Antibody mutations against glutathione S-transferase GST-6.0

The target was glutathione S-transferase GST-6.0 from Gammaproteobacteria: MKLYYSSGACSLAPHIILAECGEKYTLEKVDLQNKKTESGKDFLLINMKGYVPALELNNKEILTEVGVILQYIAHQHPAAQLVAESNSFEHYKMLEWLSFISSEIHKNFGSLFAPQIPETYVEMIKAKINNRLKVLEQALEGKQYLFANRFTILDAYLFTVLRWAHHLKIPVENFAAVTDYFSRIKERPSVKQAMQEEGLIKP

The starting antibody Fv, numbered sequentially along each chain, was: VH: EVQLQQSGAELVKPGASVKLSCTASGFTSLAYYAHWVKQRPEQGLEWIGRILADSGEIKYDPKFQGKATITADTSSNSAYLQLSSLTSEDTAVYYCSREDIFSDSEYWGQGTLVTVSA VL: DIQMTQSPSSLSASLGGKVTITCKASQDIHKYLAWYQHKPGKGPRLLIHYGSDLQPGIPSRFSGSGSGRDYSFSISNLEPEDIATYYCLQDYKGYTFGGGTKLEIK

Predicted structure:
């Protein structure tokens, strides 16, 4: 499999899961401003939406969208228990969290990277993020992982987005469960491997 | 190992413009802020502004609006500070720094002395 | 604009001693405060970010603390190489340096 990524972007989540399950993969870096891959390809021909991640399968098909890619990789490795059995009630409970992370966490953080956004909009979005962090604080209280007392695709995604908080200057000092959780997930070998491969930490 | 190399000292006349450069070596990330900082003789540090290399998003301290222009060139791994309408108040050492958005790494250049003298 | 008031403007202390420098912000900066060391002829050096988080390779005799508007920086077991000017920087909204503290040994 080939993962099209940008360093520290949401593509870090599937990168972590590829490392966690021991999948064979290669990486192709994308310049998101110029829409070019590091090998010189027009990235819009690979993903017309212009976003990372994009996952190229062994049959050359392209899969996009973080949540979809995470589930696809996880279902190829059921022994790793990164996702619940398809069509089970537990799987739908995971999809609830996946949708929440995507629409309520990722999208709100992502909008703060947009150029030239109004300061009043910035303050509105930060207030929404604060409210969503309160939900995560309650959900993570007394827990090591977001779901099912084990590392799953949900943790890879949530960790990836939570990394953006300090850069975006989100007030996080009152979220002890969230910050403790972040520190635990950061130390996982698959997370360190993915971050090292993206140049986000030193070997 | 990232290193930032700044352009050499400048001696310029009042009313002129000057363009300073800051070039990174050993660095491959395109997601970074380039910052510029001013220090007048025997004075403290003042933040001038920053540019996000990927998007071109720029912020300036209000004191430097109209005085400073920050640009970046990702193909040469360089950032630039242009100072216009120079006065004696612009005589200073100018530092560049690079803040990697996603790795918490921060790097600083050696400084460039600009002297504005009639 | 967030203003930073750094105190004192200068310090003199003995080798092996301890010093404390303070910064006060004009509003809550949510721990988005860094401490820098600056020596003439060199670029500034980041020591501490996010109020208290020590940069890799920085000795543990450097420390930071605080929250809200009030932040402190300390150097224990002072060494000759600690002769420098120290600055706080808030980066919560915009970027504002404190006025600096010149440290001398003896």

All structures and binding outcomes here were computed, not measured.

The first candidate combined heavy L30A and E99R with light Y92F. Heavy Leu30 (CDR-H1) rested against target Asp31, heavy Glu99 (CDR-H3) grazed target His167, and light Tyr92 (CDR-L3) lay on target Pro171. Predicted binding fell sharply. No reliable complex emerged, leaving the cause unclear, though the charge reversal was the most drastic change.

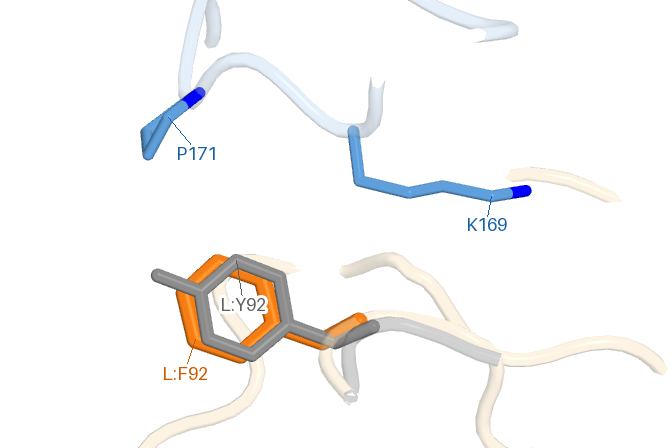
Light Y92F is overlaid near target Lys169 and Pro171, with the old side chain gray, the new orange and the target blue. Throughout, dashed lines are the polar contacts of just the one model drawn; a bond that most other predictions lack is treated as absent in the text.

Heavy L30I, D54E and S105R came next. Leu30 met target Asp31, Asp54 (CDR-H2) had a backbone hydrogen bond with target Gln33, and Ser105 (CDR-H3) had no lasting contact. Together they made for a better predicted binder, which became the running best. In a shifted pose, Ile30 met target Leu32 and Gln33, Glu54 skimmed the target's Phe113–Gln116 stretch, and Arg105 hydrogen-bonded to the backbone of target Gly199. New backbone bonds from heavy Thr28 and Ser29 to target Leu32 and Gln33 may have helped.

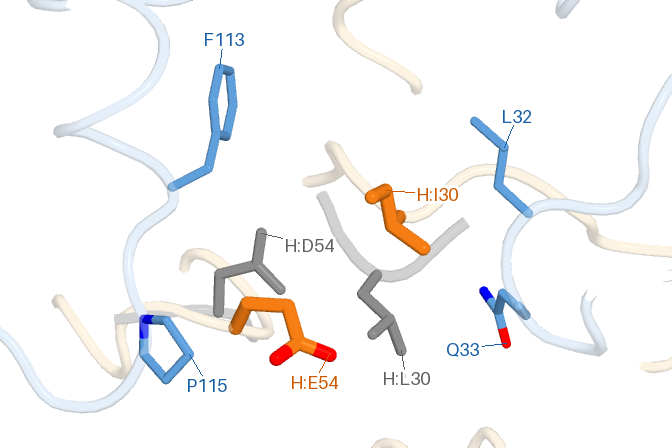
Heavy L30I and D54E are overlaid beside target Leu32, Gln33, Phe113 and Pro115.

Heavy F102N was paired with light Y32V and D91S. Heavy Phe102 (CDR-H3) nestled among target Gly8, Ala9, Phe113 and Trp164. Light Tyr32 (CDR-L1) hydrogen-bonded to target His166 and Glu173, and light Asp91 (CDR-L3) formed a salt bridge with target Lys169. The modelled interaction suffered badly, with no dependable pose. Losing two rings and a charge pair probably removed too much support.

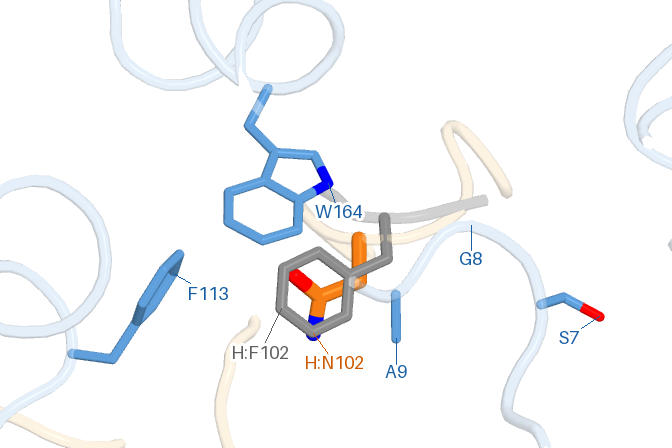
Heavy F102N is overlaid near target Gly8, Ala9, Phe113 and Trp164.

Another candidate carried heavy A53P with light K31Y and D53E. Heavy Ala53 (CDR-H2) and light Lys31 (CDR-L1) had no stable contacts, while light Asp53 (CDR-L2) paired with target Lys186. Predicted binding rose, and all three were carried forward. Light Glu53 kept the salt bridge, light Tyr31 brushed target His166, and heavy Ser55 gained contact with target Phe113. Heavy Pro53 touched nothing consistently but may have stiffened its loop.

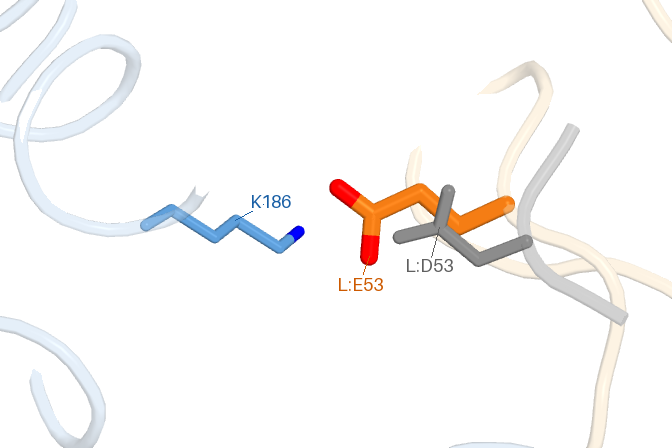
Light D53E is shown with target Lys186.

Heavy Y33G and L52Y were tried with light Y32F. Heavy Tyr33 (CDR-H1) hydrogen-bonded to the backbone of target His167, heavy Leu52 (CDR-H2) leaned on target Phe113, and light Tyr32 lay against target His166 and Lys169. This made for a much worse predicted binder that could not be placed reliably. Glycine may have left a cavity, or the bulkier heavy Tyr52 may have crowded its neighbours.

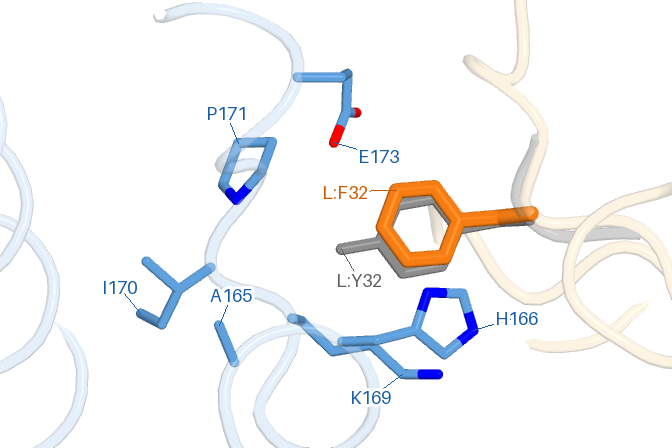
Light Y32F is overlaid near target His166, Lys169 and Glu173.

Heavy S55I, I101L and F102W followed. Ser55 (CDR-H2) bonded backbone to backbone with target Gln116 and Ile117. Ile101 (CDR-H3) touched target Phe113, Trp164, His167 and Leu168, and Phe102 sat against target Gly8, Ala9 and Trp164. The predicted interaction suffered severely, yielding no trustworthy pose. All three replacements were hydrophobic, so shape probably mattered as well as nonpolar character.

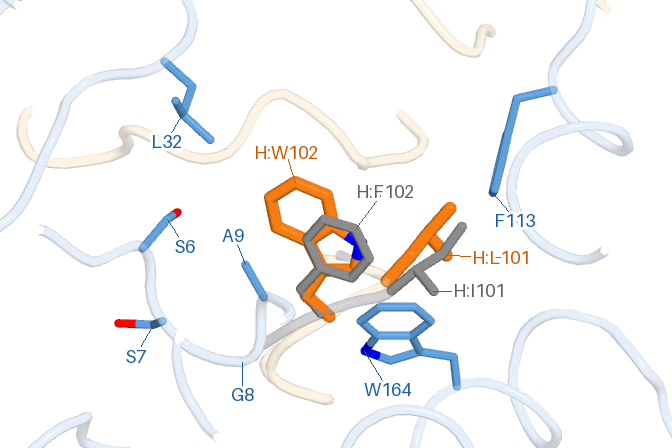
Heavy F102W and I101L are shown with target Gly8, Ala9, Phe113 and Trp164.

Heavy L52V accompanied light Y32R and D91A. Heavy Leu52 contacted target Phe113, light Tyr32 met target His166 and Lys169, and light Asp91 paired with that lysine. Expected binding dropped steeply, and the pose was unresolved. Removing an acid and adding a base beside a lysine plausibly replaced attraction with repulsion.

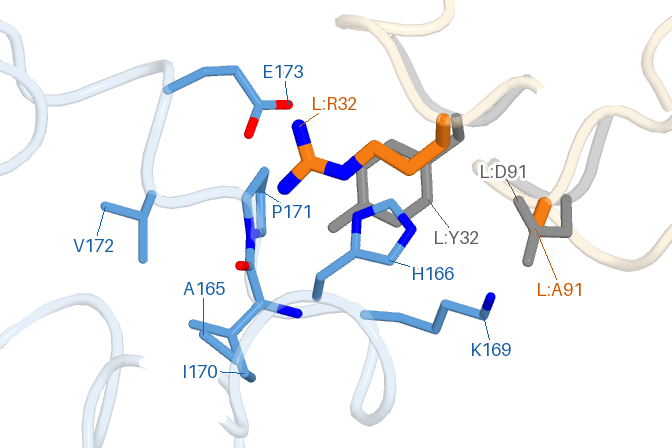
Light Y32R and D91A are overlaid near target His166, Lys169 and Glu173.

The next candidate joined heavy S29A to light Y32F and Y50F. Heavy Ser29 (CDR-H1) had a backbone hydrogen bond with target Gln33. Light Tyr32 and Tyr50 (CDR-L2) both touched target His166, and Tyr32 also reached target Lys169. The result was a far worse predicted binder. Both phenylalanines kept their contacts, but the pose shifted, and heavy Thr28 and Ala29 lost hold of the target's Asp31–Gln33 stretch. That loss may explain the decline, although no single mutation could be blamed.

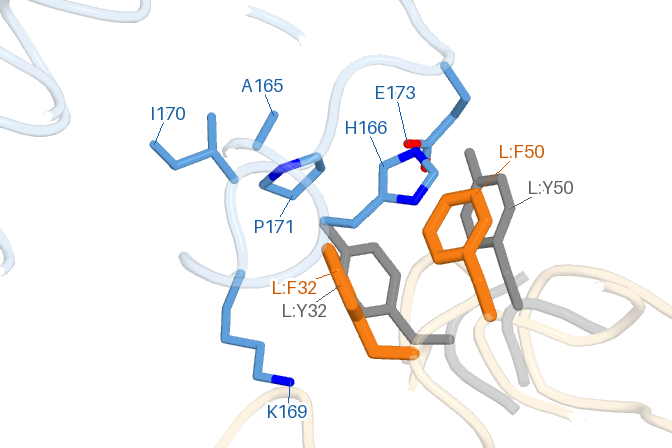
Light Y32F and Y50F are shown with target His166, Lys169 and Pro171.

Heavy F27L and D104E were combined with light L33F. Heavy Phe27 (CDR-H1) grazed target Gln33, heavy Asp104 (CDR-H3) hydrogen-bonded to target His167, and light Leu33 (CDR-L1) had no regular contact. The modelled interaction benefited, making this the running best. Heavy Leu27 settled against Gln33, and the longer heavy Glu104 formed a salt bridge with target Arg163. Heavy Glu57 also paired with target Lys126. These charge pairs may have contributed, while any effect of light Phe33 was presumably indirect.

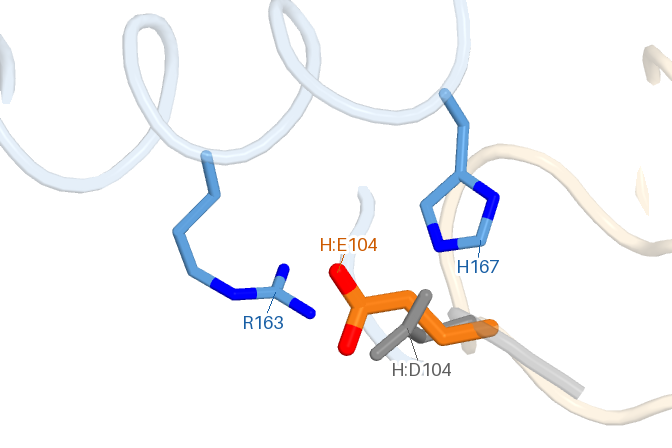
Heavy D104E is shown with target Arg163 and His167.

Two reversions, heavy L27F and E104D, came with light Y92K. Heavy Leu27 touched target Gln33, heavy Glu104 paired with target Arg163, and light Tyr92 hydrogen-bonded to target Glu173. Predicted binding stayed about level, and the running best stood. The Arg163 and Lys126 salt bridges disappeared, and light Lys92 found no partner. Heavy Ile101 regained target Trp164 and His167, perhaps compensating.

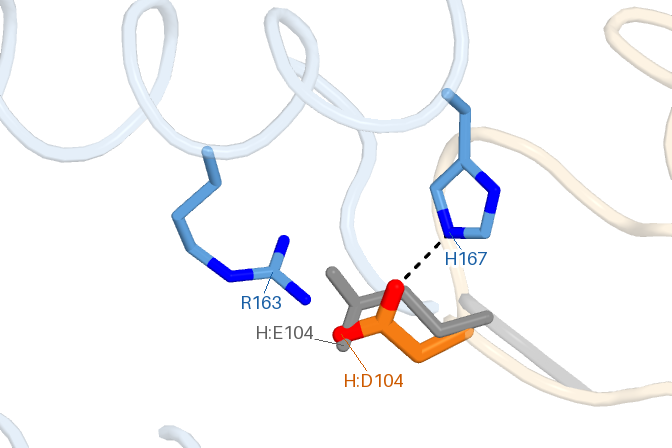
Heavy E104D is shown with target Arg163 and His167.

Heavy A31V and S103I went in with light Y32I. Heavy Ala31 (CDR-H1) touched target Phe113, heavy Ser103 (CDR-H3) touched target Ser7, and light Tyr32 lay on target His166 while hydrogen-bonding to Glu173. They made for a much poorer predicted binder with no settled pose. Crowding at the two small residues and loss of the tyrosine were both plausible causes.

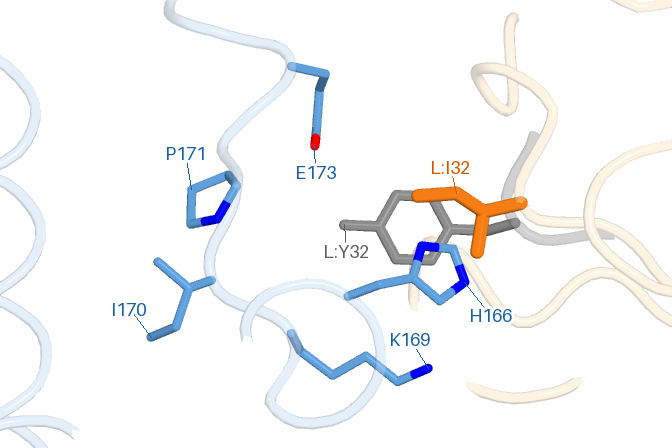
Light Y32I is overlaid near target His166 and Glu173.

Light Y32I was also tried with heavy E99S and S103K. Light Tyr32 and heavy Ser103 had those same contacts, and heavy Glu99 hydrogen-bonded to target His167. The computed interaction suffered heavily, again without a credible complex. The shared tyrosine loss and enlargement of heavy Ser103 made both suspect, without separating them.

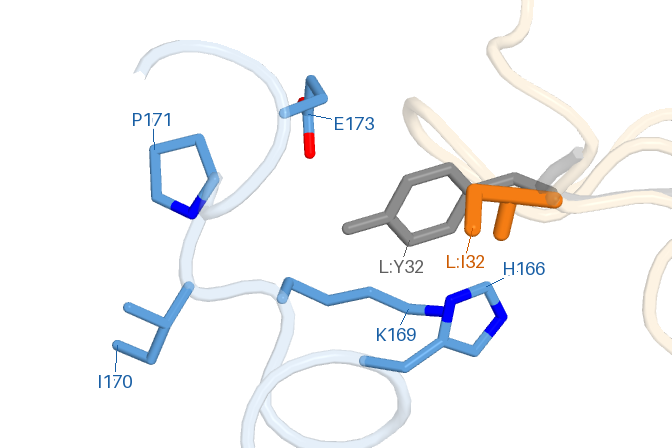
Light Y32I is overlaid near target His166, Lys169 and Glu173.

A further candidate carried heavy S29G, Y33W and S103A. Ser29 had its backbone bond with target Gln33, Tyr33 bonded to the backbone of target His167, and Ser103 touched target Ser7. Predicted binding barely moved, so the running best remained. All three contacts survived, suggesting that heavy position 33 accepted another aromatic hydrogen-bond donor and position 103 another small residue.

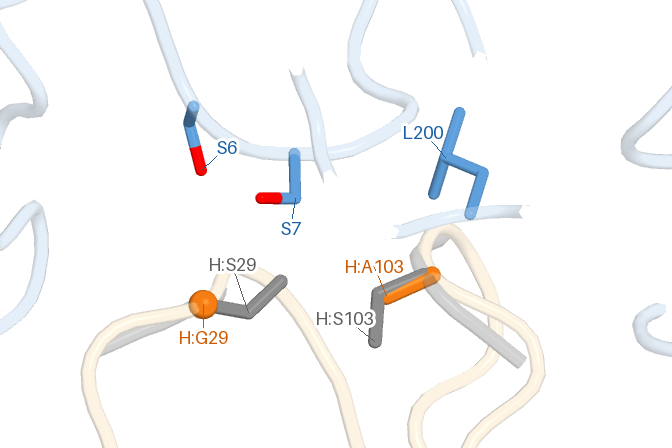
Heavy S103A and S29G are shown with target Ser6, Ser7 and Leu200.

Heavy E54Q and E104G were tested with light Y32T. Heavy Glu54 skimmed the target's Phe113 loop, heavy Glu104 engaged target Arg163 and His167, and light Tyr32 met target His166 and Glu173. This made for a worse predicted binder. Heavy Gln54 behaved like the glutamate, but heavy Gly104 lost the salt bridge and light Thr32 had no lasting contact. Heavy Tyr33 and Glu99 also lost their bonds to His167, probably adding to the cost.

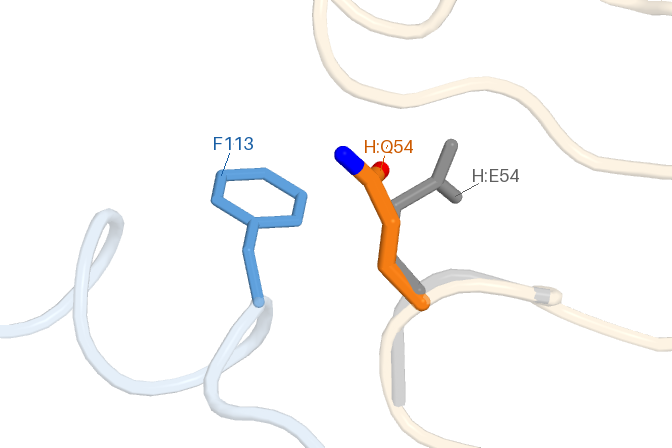
Heavy E54Q is shown with target Phe113.

Heavy I101D was combined with light Y50Q and Q55E. Heavy Ile101 lay against target Phe113 and Leu168, light Tyr50 met target His166, and light Gln55 (CDR-L2) grazed target Lys202. The predicted interaction suffered greatly. In a different pose, heavy Asp101 engaged target Arg163 and His167, light Gln50 moved to target Pro171 and Glu173, and light Glu55 lacked a partner. The new polar bonds apparently could not replace the hydrophobic packing.

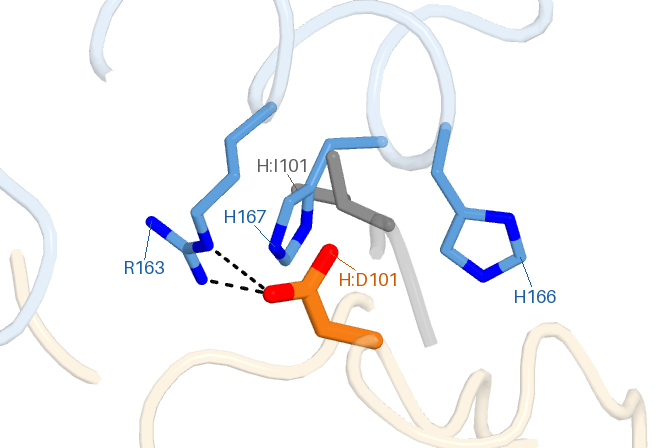
Heavy I101D is overlaid beside target Arg163, His166 and His167.

The best design overall carried heavy F27L, L30I, A53P, D54E, D104E and S105R with light K31Y, L33F and D53E. It had a confidently modelled interface and was predicted to bind far better than the start: VH: EVQLQQSGAELVKPGASVKLSCTASGLTSIAYYAHWVKQRPEQGLEWIGRILPESGEIKYDPKFQGKATITADTSSNSAYLQLSSLTSEDTAVYYCSREDIFSEREYWGQGTLVTVSA VL: DIQMTQSPSSLSASLGGKVTITCKASQDIHYYFAWYQHKPGKGPRLLIHYGSELQPGIPSRFSGSGSGRDYSFSISNLEPEDIATYYCLQDYKGYTFGGGTKLEIK

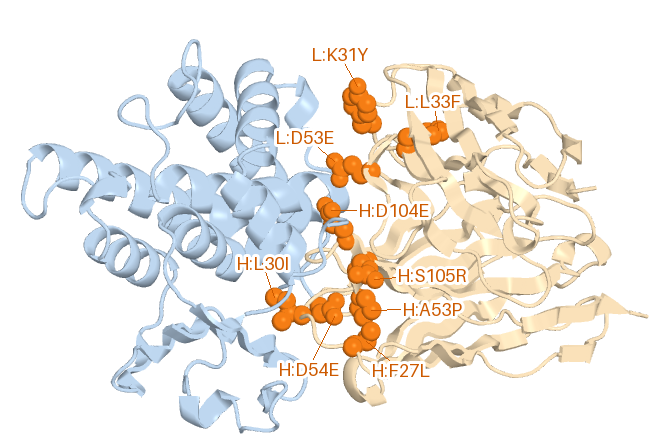
The final complex shows the target in pale blue, the binder in pale orange and the mutated side chains as orange spheres.

Because mutations came in groups, individual preferences remained inferences. The predictions favored a closely fitted hydrophobic centre, with heavy Phe102 among target Gly8, Ala9, Phe113 and Trp164, and heavy Ala31, Leu52 and Ile101 against Phe113. They also favored backbone bonds from heavy Thr28, Ser29 and Ser55 to the target's Leu32–Gln33 and Gln116–Ile117 loops, an aromatic donor at heavy 33, a small residue at heavy 103, and tyrosines at light 32 and 50 beside target His166.

Around that centre they favored acids: light Asp91 for target Lys169, light Glu53 for target Lys186, heavy Glu99 for target His167, and either acid at heavy 104 near target Arg163 and His167. The changes to avoid were reshaping the hydrophobic centre or making it polar, enlarging heavy 103, removing those acids, and replacing light Tyr32, since every candidate that lacked that tyrosine was predicted to bind worse.